Antibody variants against a zinc-binding domain-containing protein

The target is a zinc-binding domain-containing protein from Alphaproteobacteria, or possibly one domain of it: MARYADGLKVATCIFEAAAWHRTVKVSCRCGNVGLFNGHGLWWKFQRKGWTDDFRDARRRFYCRSCSQRAGRKVRPSWIETCDEPPRIRLPLPDEREWKRAVNRFRG

The starting antibody Fv has a heavy chain (HC) and a light chain (LC), each numbered sequentially: VH: QVQLVQSGAEVKKPGASVKVSCKASGYTSTDAEMHWVRQAPGQGLEWMGRIFFDDGNIKYAPRLQDRVTMTRDTSTSTVYMELSSLRSEDTAVYYCARDDDYPNMYWGQGTTVTVSS VL: DVVMTQSPLSLPVTLGQPASISCKSSQSIYQGFLSNEFNWFQQRPGQSPRRLIYWASNRQSGVPDRFSGSGSGTDFTLKISRVEAEDVGVYYCMQDGGVQPTFGQGTRLEIK

This is the structural model for those sequences.
């Protein structure tokens, strides 16, 4: 079910971000930022069999810069959606896979 | 620090099932991916699947998904892999592996499963 | 699915000399915010595998600095600057960026 903040819809999972054509923004407290196309990120999660709720999805990310500096995996601080253009292009689902997913979500 | 101990060797007939256990001891993290990888005699490594220990999220290799079942028991820090409808081609050493949040990875000692008539 | 092709498959090396192993993937391997997608493993005779390199170039804790990894995209390399007797074994590359993790065929390193 969609949530609202300041009168705007807020995606709670990667599927919703993709369906609403929002960029998925992954941020680390070091200032590093990743901007993902929603459909490509969703398709990766689907192929990996990962759950895509933002609360759980964060565990699948880590900041490479911080992790290299620390010598261990460092998780990003935040996942959210935004209107900035995506900069990271992952393979997209084909049209049939996406439409099938939309039908399952509704139904 | 973390040690993975697997159950002992098994000899099975074609058509039977086998269940291998992998128990973790020592330090444990909040997030752990548990993988199963097998190696037939003289062959390379084949990934079979993984399970997240904390929430039970699973992904199986597509080639094996109809025959493999992975489960976990959080109270004993143990994961299990069950392979059904065994064939001679399933003769292999079966490894569990743990990938923690930190850049550490641990492997079990391996479990030899022999499928023979 | 992503095919990982190693070369050479057999690598006889004189003790103290360098060794180099190549791994090529059928698809480009993303490196960035997502989980670790390219690794090197070593399997000594009679032992379980162990990870040497993660994120293509980062040494696992406890791995000697004579091991180094490099590469991006589809081309990856593992180097041993001075081979020691304990380095005998089979080396595997692995990707985890596709539908399922896949391993290369392995490279058997032997002392001449």

Every structure and every effect on binding described here comes from computation, and none has been measured.

1. Does the starting design, our first incumbent, change for better or worse with HC D101->N? The replacement is predicted to be neutral, so the incumbent stays. This CDR-H3 aspartate forms a salt bridge with target R75, whereas the uncharged asparagine only grazes target K73. That particular bridge appears dispensable.

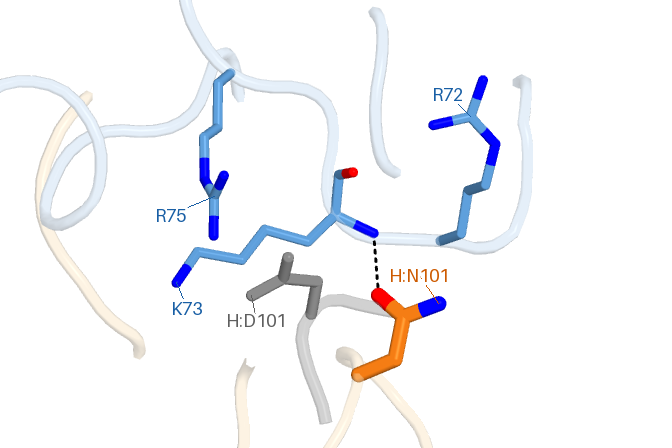
HC D101->N near target R72, K73 and R75, with the old side chain gray, the new one orange and target residues blue. Here and below, any dashes link polar atoms that lie close in one sampled model; a bond that most other predictions lack is treated as absent in the text.

2. What does LC G98->W do in CDR-L3? The modelled interface deteriorates. Glycine makes glancing contact with target R47, and the tryptophan variant cannot be placed reliably on the target. A bulky ring may fit poorly here.

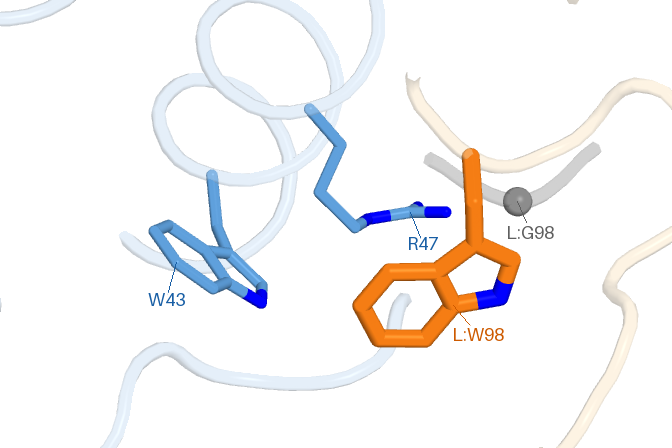
LC G98->W with target W43 and R47.

3. How do HC D99->E and LC L34->G fare together? They bring a predicted loss. HC D99 only brushes target K73, but LC L34 in CDR-L1 nestles among target F36, K44, F61 and L90. Removing that hydrophobic side chain is a plausible cause, though the variant has no dependable binding geometry and the two effects cannot be separated.

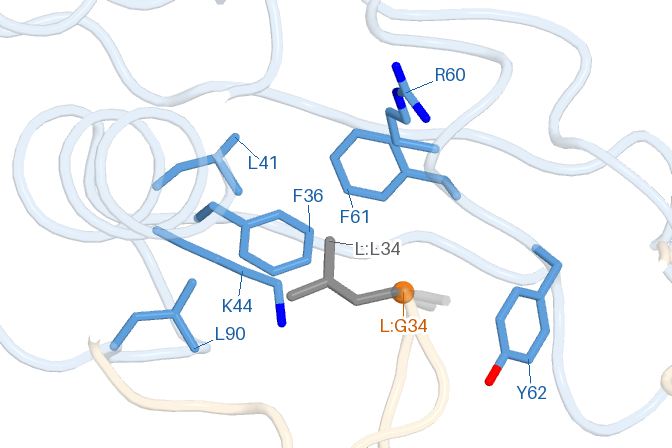
LC L34->G among target F36, L41, K44, F61 and L90.

4. What follows from HC D31->W in CDR-H1? The predicted effect is negative. Aspartate pairs with the positive charge of target R75, and with tryptophan no convincing complex emerges. Losing that salt bridge probably contributes.

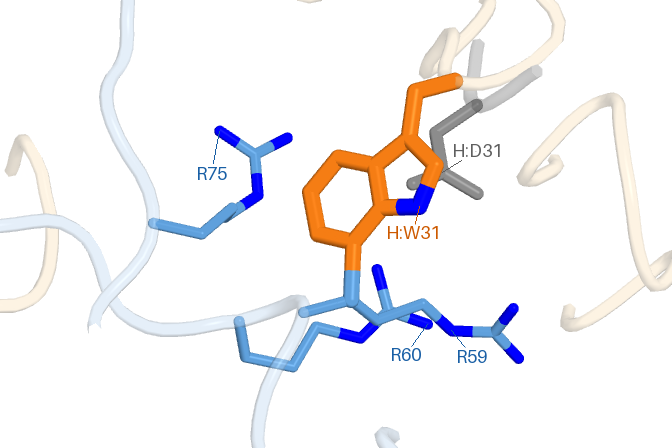
HC D31->W with target R59, R60 and R75.

5. Does the framework replacement LC Y54->H matter? The prediction is essentially unchanged, and tyrosine stays. Neither ring holds a consistent contact with the target, which may explain the indifference, although LC S35 stops resting against target Y62.

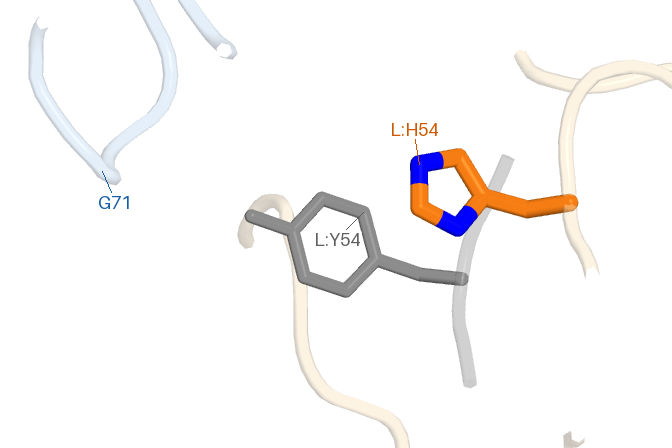
LC Y54->H with target G71.

6. What happens when HC F52->Y accompanies LC G98->D? The modelled interface improves, and this variant becomes the incumbent. In CDR-H2, phenylalanine lies against target R59 and R60; tyrosine lies against target W50 and R60 and adds a hydrogen bond to W50. LC D98 turns a faint contact with target R47 into a salt bridge. Either new polar interaction could account for the gain, which comes despite HC R50 approaching the like charge of target K48.

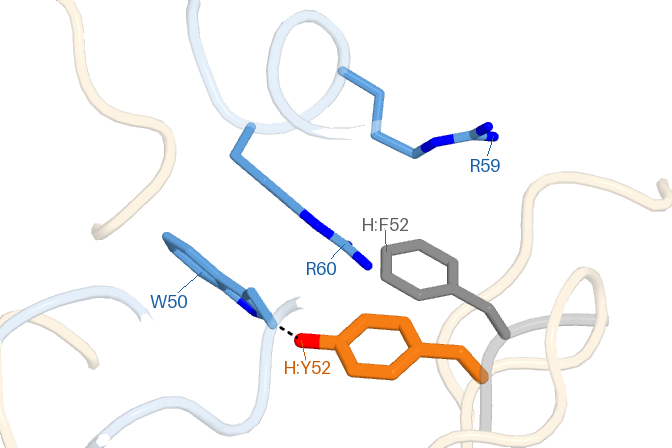
HC F52->Y with target W50, R59 and R60.

7. How does CDR-L1 respond to LC G32->I? The replacement is predicted to be deleterious. Glycine skims target Y62 and R64, while the isoleucine variant finds no reliable placement. The loop may need glycine's small size or backbone freedom here.

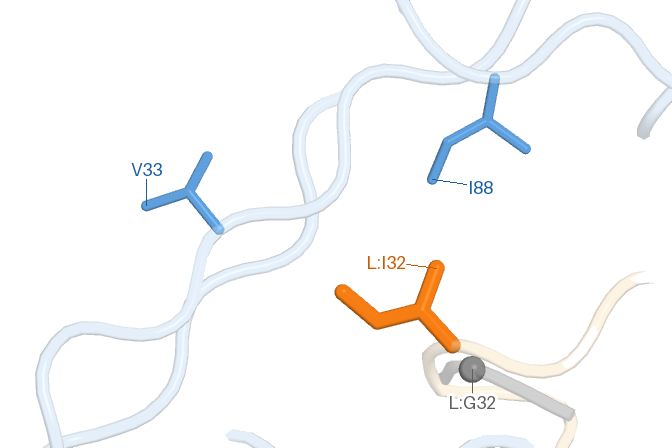
LC G32->I with target V33 and I88.

8. What does adding a hydroxyl through LC F33->Y do? The result is a predicted loss. Phenylalanine sits against target V26, N32, V33, G34, F36 and C63. Tyrosine keeps the backbone hydrogen bond with target Y62, bonds to the backbone of target V33 and reaches I88, but leaves V26, N32 and C63. The new hydrogen bond apparently fails to repay the lost packing. Elsewhere, LC S35 loses a hydrogen bond to target R60, and LC V99 loses contact with target R47.

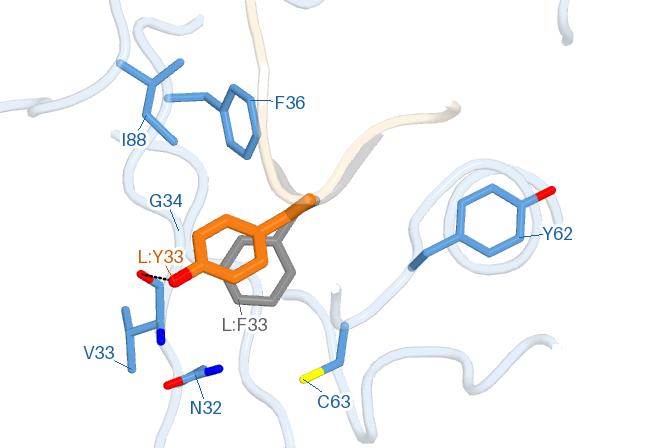
LC F33->Y among target N32, V33, G34, F36, Y62, C63 and I88.

9. Do HC D101->M and LC Y54->F shift the balance? Together they are predicted to be neutral, and neither is kept. HC D101 scarcely meets target K73 in this incumbent, and neither the methionine nor either ring at LC 54 engages the target consistently. New contacts elsewhere, including a salt bridge from HC D55 to target R59, bring no net benefit.

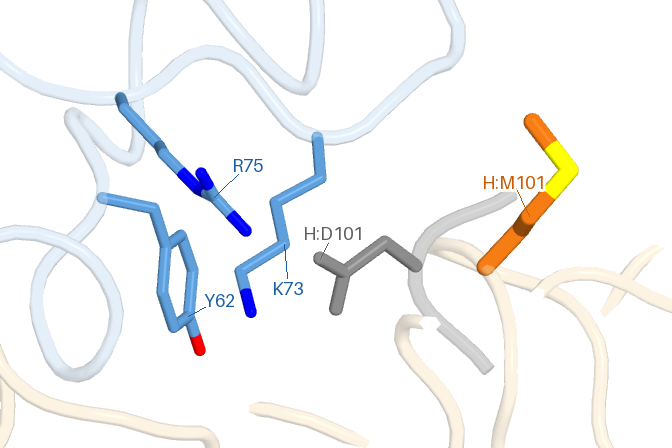
HC D101->M with target Y62, K73 and R75.

10. What about LC E37->W in CDR-L1? The predicted loss is large, with no trustworthy model of the complex. Glutamate has no persistent target contact in this incumbent, so direct contacts do not explain the drop. It does pair with target K44 in the starting design, suggesting that this spot suits a negative charge better than a big ring.

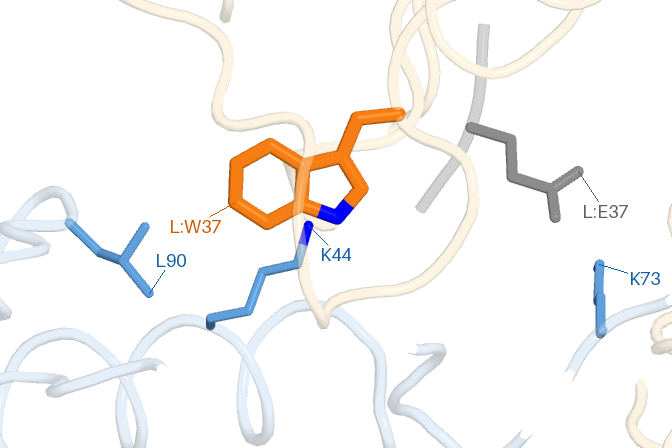
LC E37->W with target K44, K73 and L90.

11. How does LC D98->Y compare with the incumbent? The modelled interface deteriorates sharply. Tyrosine cannot reproduce the salt bridge to target R47, and the variant's placement becomes uncertain. Taken with the earlier tryptophan, this suggests a preference for a small acid over an aromatic side chain.

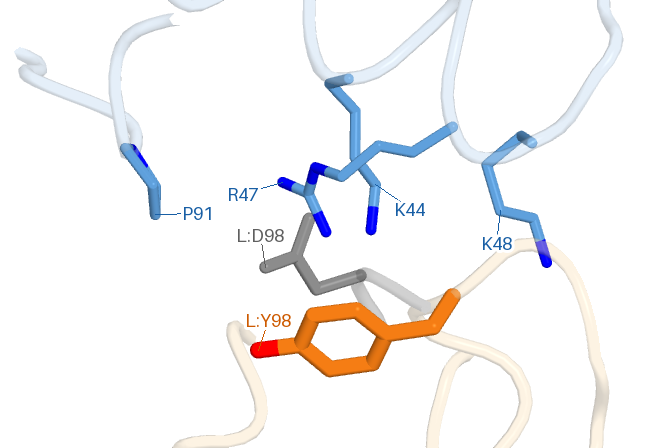
LC D98->Y with target K44, R47, K48 and P91.

12. What comes of combining LC F33->W and LC S35->M? The pair is predicted to be beneficial, and both enter the incumbent. Tryptophan retains the contacts of phenylalanine and extends to target S27 and C28. Methionine keeps serine's backbone pairing with target R60 and its packing against R60 and Y62, but drops a further hydrogen bond to the R60 backbone. LC L34 also loses contact with target F36. Fuller coverage of the target's strands may help, but this variant alone cannot assign the credit.

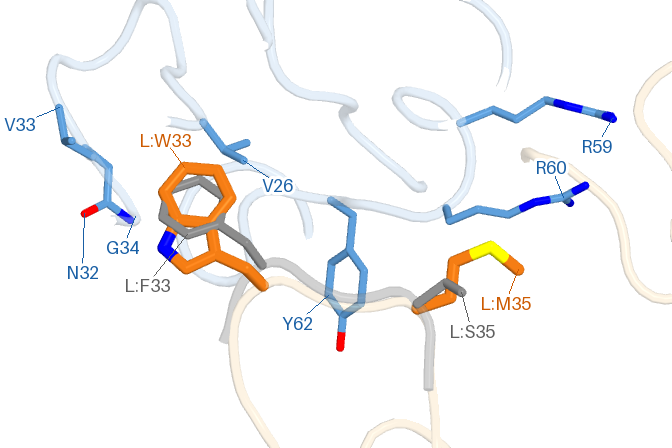
LC F33->W and LC S35->M with target V26, N32, V33, G34, R60 and Y62.

13. Next door, what does LC N36->F do? Its predicted effect is negative. A marginal contact with target Y62 gives way to an equally marginal one with target K73, and LC W55 loses a hydrogen bond to target Y62. The ring seems to disturb its surroundings while adding little.

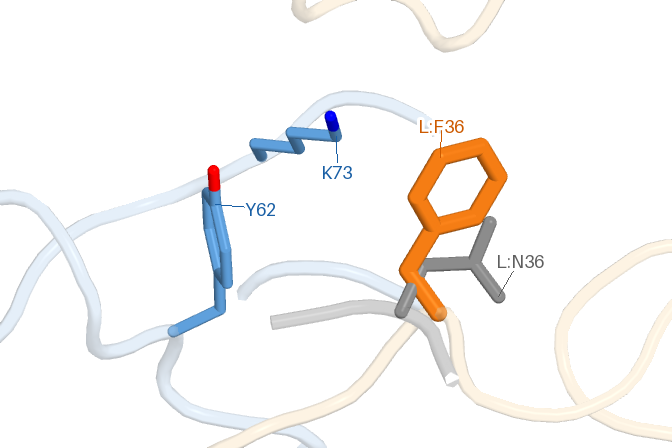
LC N36->F with target Y62 and K73.

14. What if LC M35->G removes the side chain? There is a predicted gain, and glycine is carried forward. Methionine pairs with the backbone of target R60 and leans on R60 and Y62, while glycine merely grazes Y62. HC Y102 gains contact with target K73, but HC D101 loses its bonds to target K73 and R75. These contacts do not explain the gain; relief of loop strain is one possibility.

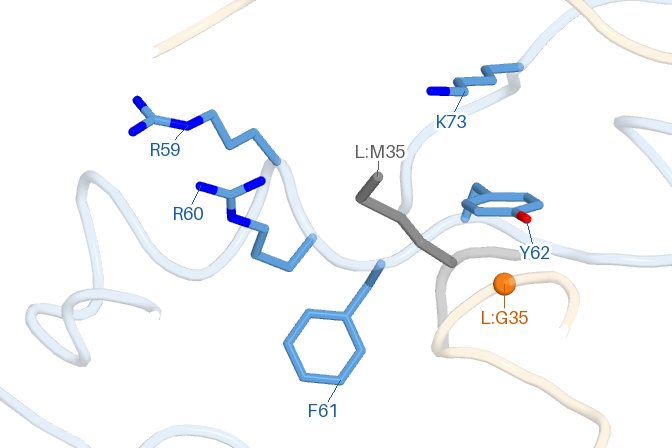
LC M35->G with target R60, F61, Y62 and K73.

15. Does returning to phenylalanine with LC W33->F make a difference? It is predicted to be deleterious, so tryptophan stays. The smaller ring preserves the backbone hydrogen bond with target Y62 but gives up packing against target C28 and Y62. This variant isolates the position and supports a benefit from tryptophan's broader surface.

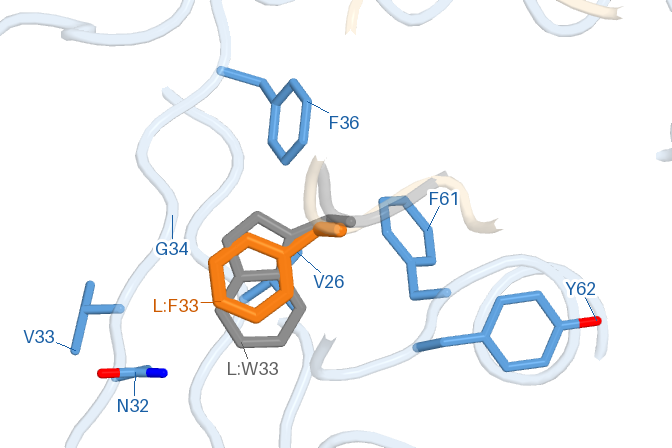
LC W33->F among target V26, N32, V33, G34, F36 and Y62.

16. How does LC G97->W fare in CDR-L3? The modelled interface holds about level, and the incumbent stands. Both residues hydrogen-bond to target K44 through their backbone, and tryptophan also lies against target K44 and L90. Gains elsewhere, such as a hydrogen bond from HC Y52 to target R60, may be offset by losses that include the salt bridge from LC E37 to target K44.

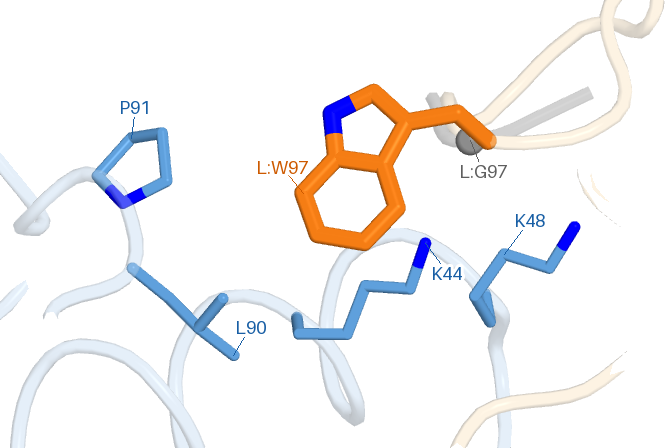
LC G97->W with target K44, K48, L90 and P91.

17. What is the effect of HC P103->L in CDR-H3? The predicted effect is positive, making this variant the incumbent. Proline has no lasting target contact in the preceding incumbent, whereas leucine lies along target G71, R72 and K73. Target K73 also gains a salt bridge with HC E33 and a backbone hydrogen bond with HC D101, while losing contact with HC Y102. Leucine's longer reach and freer backbone probably help the two loops meet.

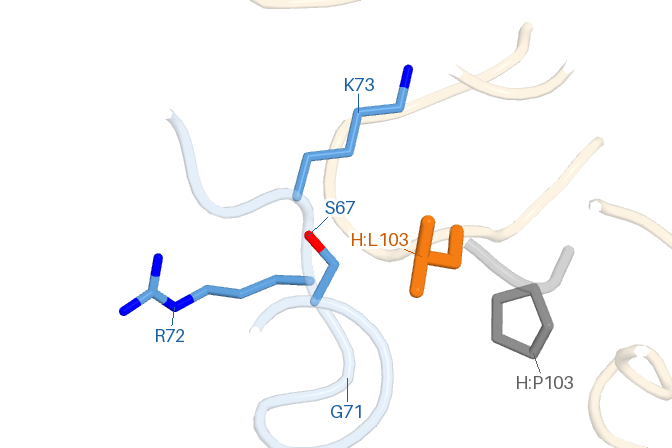
HC P103->L with target S67, G71, R72 and K73.

18. Where does pairing HC D31->W with LC G97->Q lead? It gives a predicted loss. HC W31 trades the salt bridge with target R75 for contact with target R59, LC Q97 keeps the backbone bond to target K44, and HC E33 loses its bridge to target K73. The tryptophan is the likelier cause, having been deleterious alone, but glutamine is never tested separately.

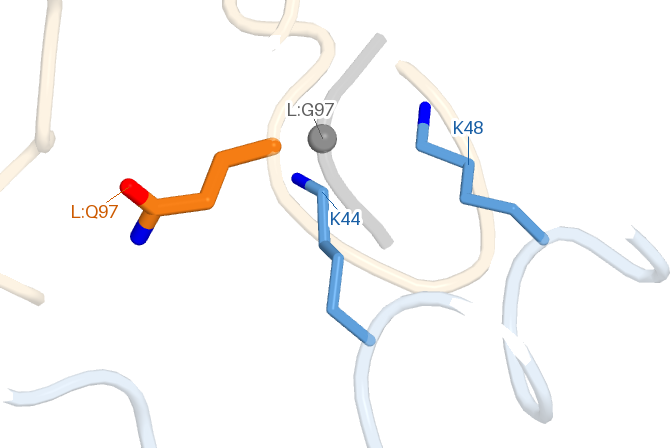
LC G97->Q with target K44 and K48.

The best design overall is variant 17, which carries HC F52->Y, HC P103->L, LC F33->W, LC S35->G and LC G98->D and shows a large predicted gain over the start, with a confidently modelled interface: VH: QVQLVQSGAEVKKPGASVKVSCKASGYTSTDAEMHWVRQAPGQGLEWMGRIYFDDGNIKYAPRLQDRVTMTRDTSTSTVYMELSSLRSEDTAVYYCARDDDYLNMYWGQGTTVTVSS VL: DVVMTQSPLSLPVTLGQPASISCKSSQSIYQGWLGNEFNWFQQRPGQSPRRLIYWASNRQSGVPDRFSGSGSGTDFTLKISRVEAEDVGVYYCMQDGDVQPTFGQGTRLEIK

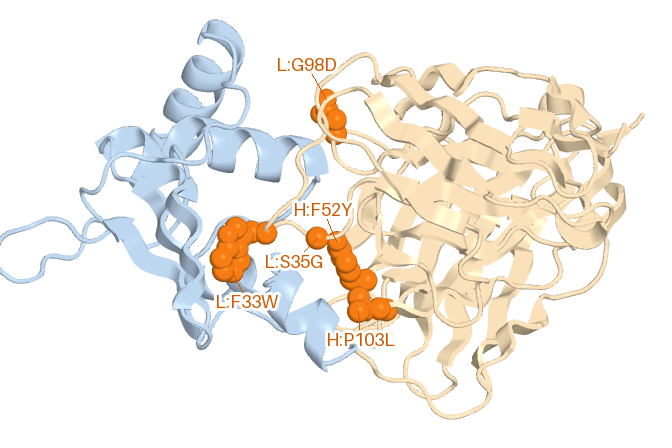
The whole final complex, with the target pale blue, the binder pale orange and side chains that differ from the start as orange spheres.

Against this target, the predictions favor a hydrophobic CDR-L1 anchor backed by acidic residues. Tryptophan suits LC 33 better than phenylalanine, which in turn beats tyrosine, for covering the target's strands around V26, C28 and F36. LC Y30 and L34 extend the nonpolar contact. The target's basic residues meet carboxylates: HC D31 pairs with R75, HC E33 with K73, HC D54 and D55 with R59, LC E37 with K44, LC D96 with K48 and LC D98 with R47. The models also favor leucine at HC 103 and glycine at LC 32 and 35, along with tyrosine at HC 52, though its contribution is never isolated.

The predictions argue against aromatic replacements at HC 31 and LC 36, 37 and 98, and probably against removing the side chain of LC L34. HC 101 and LC 54 tolerate the replacements tried, and LC 97 tolerates tryptophan, but none of these offers a predicted gain.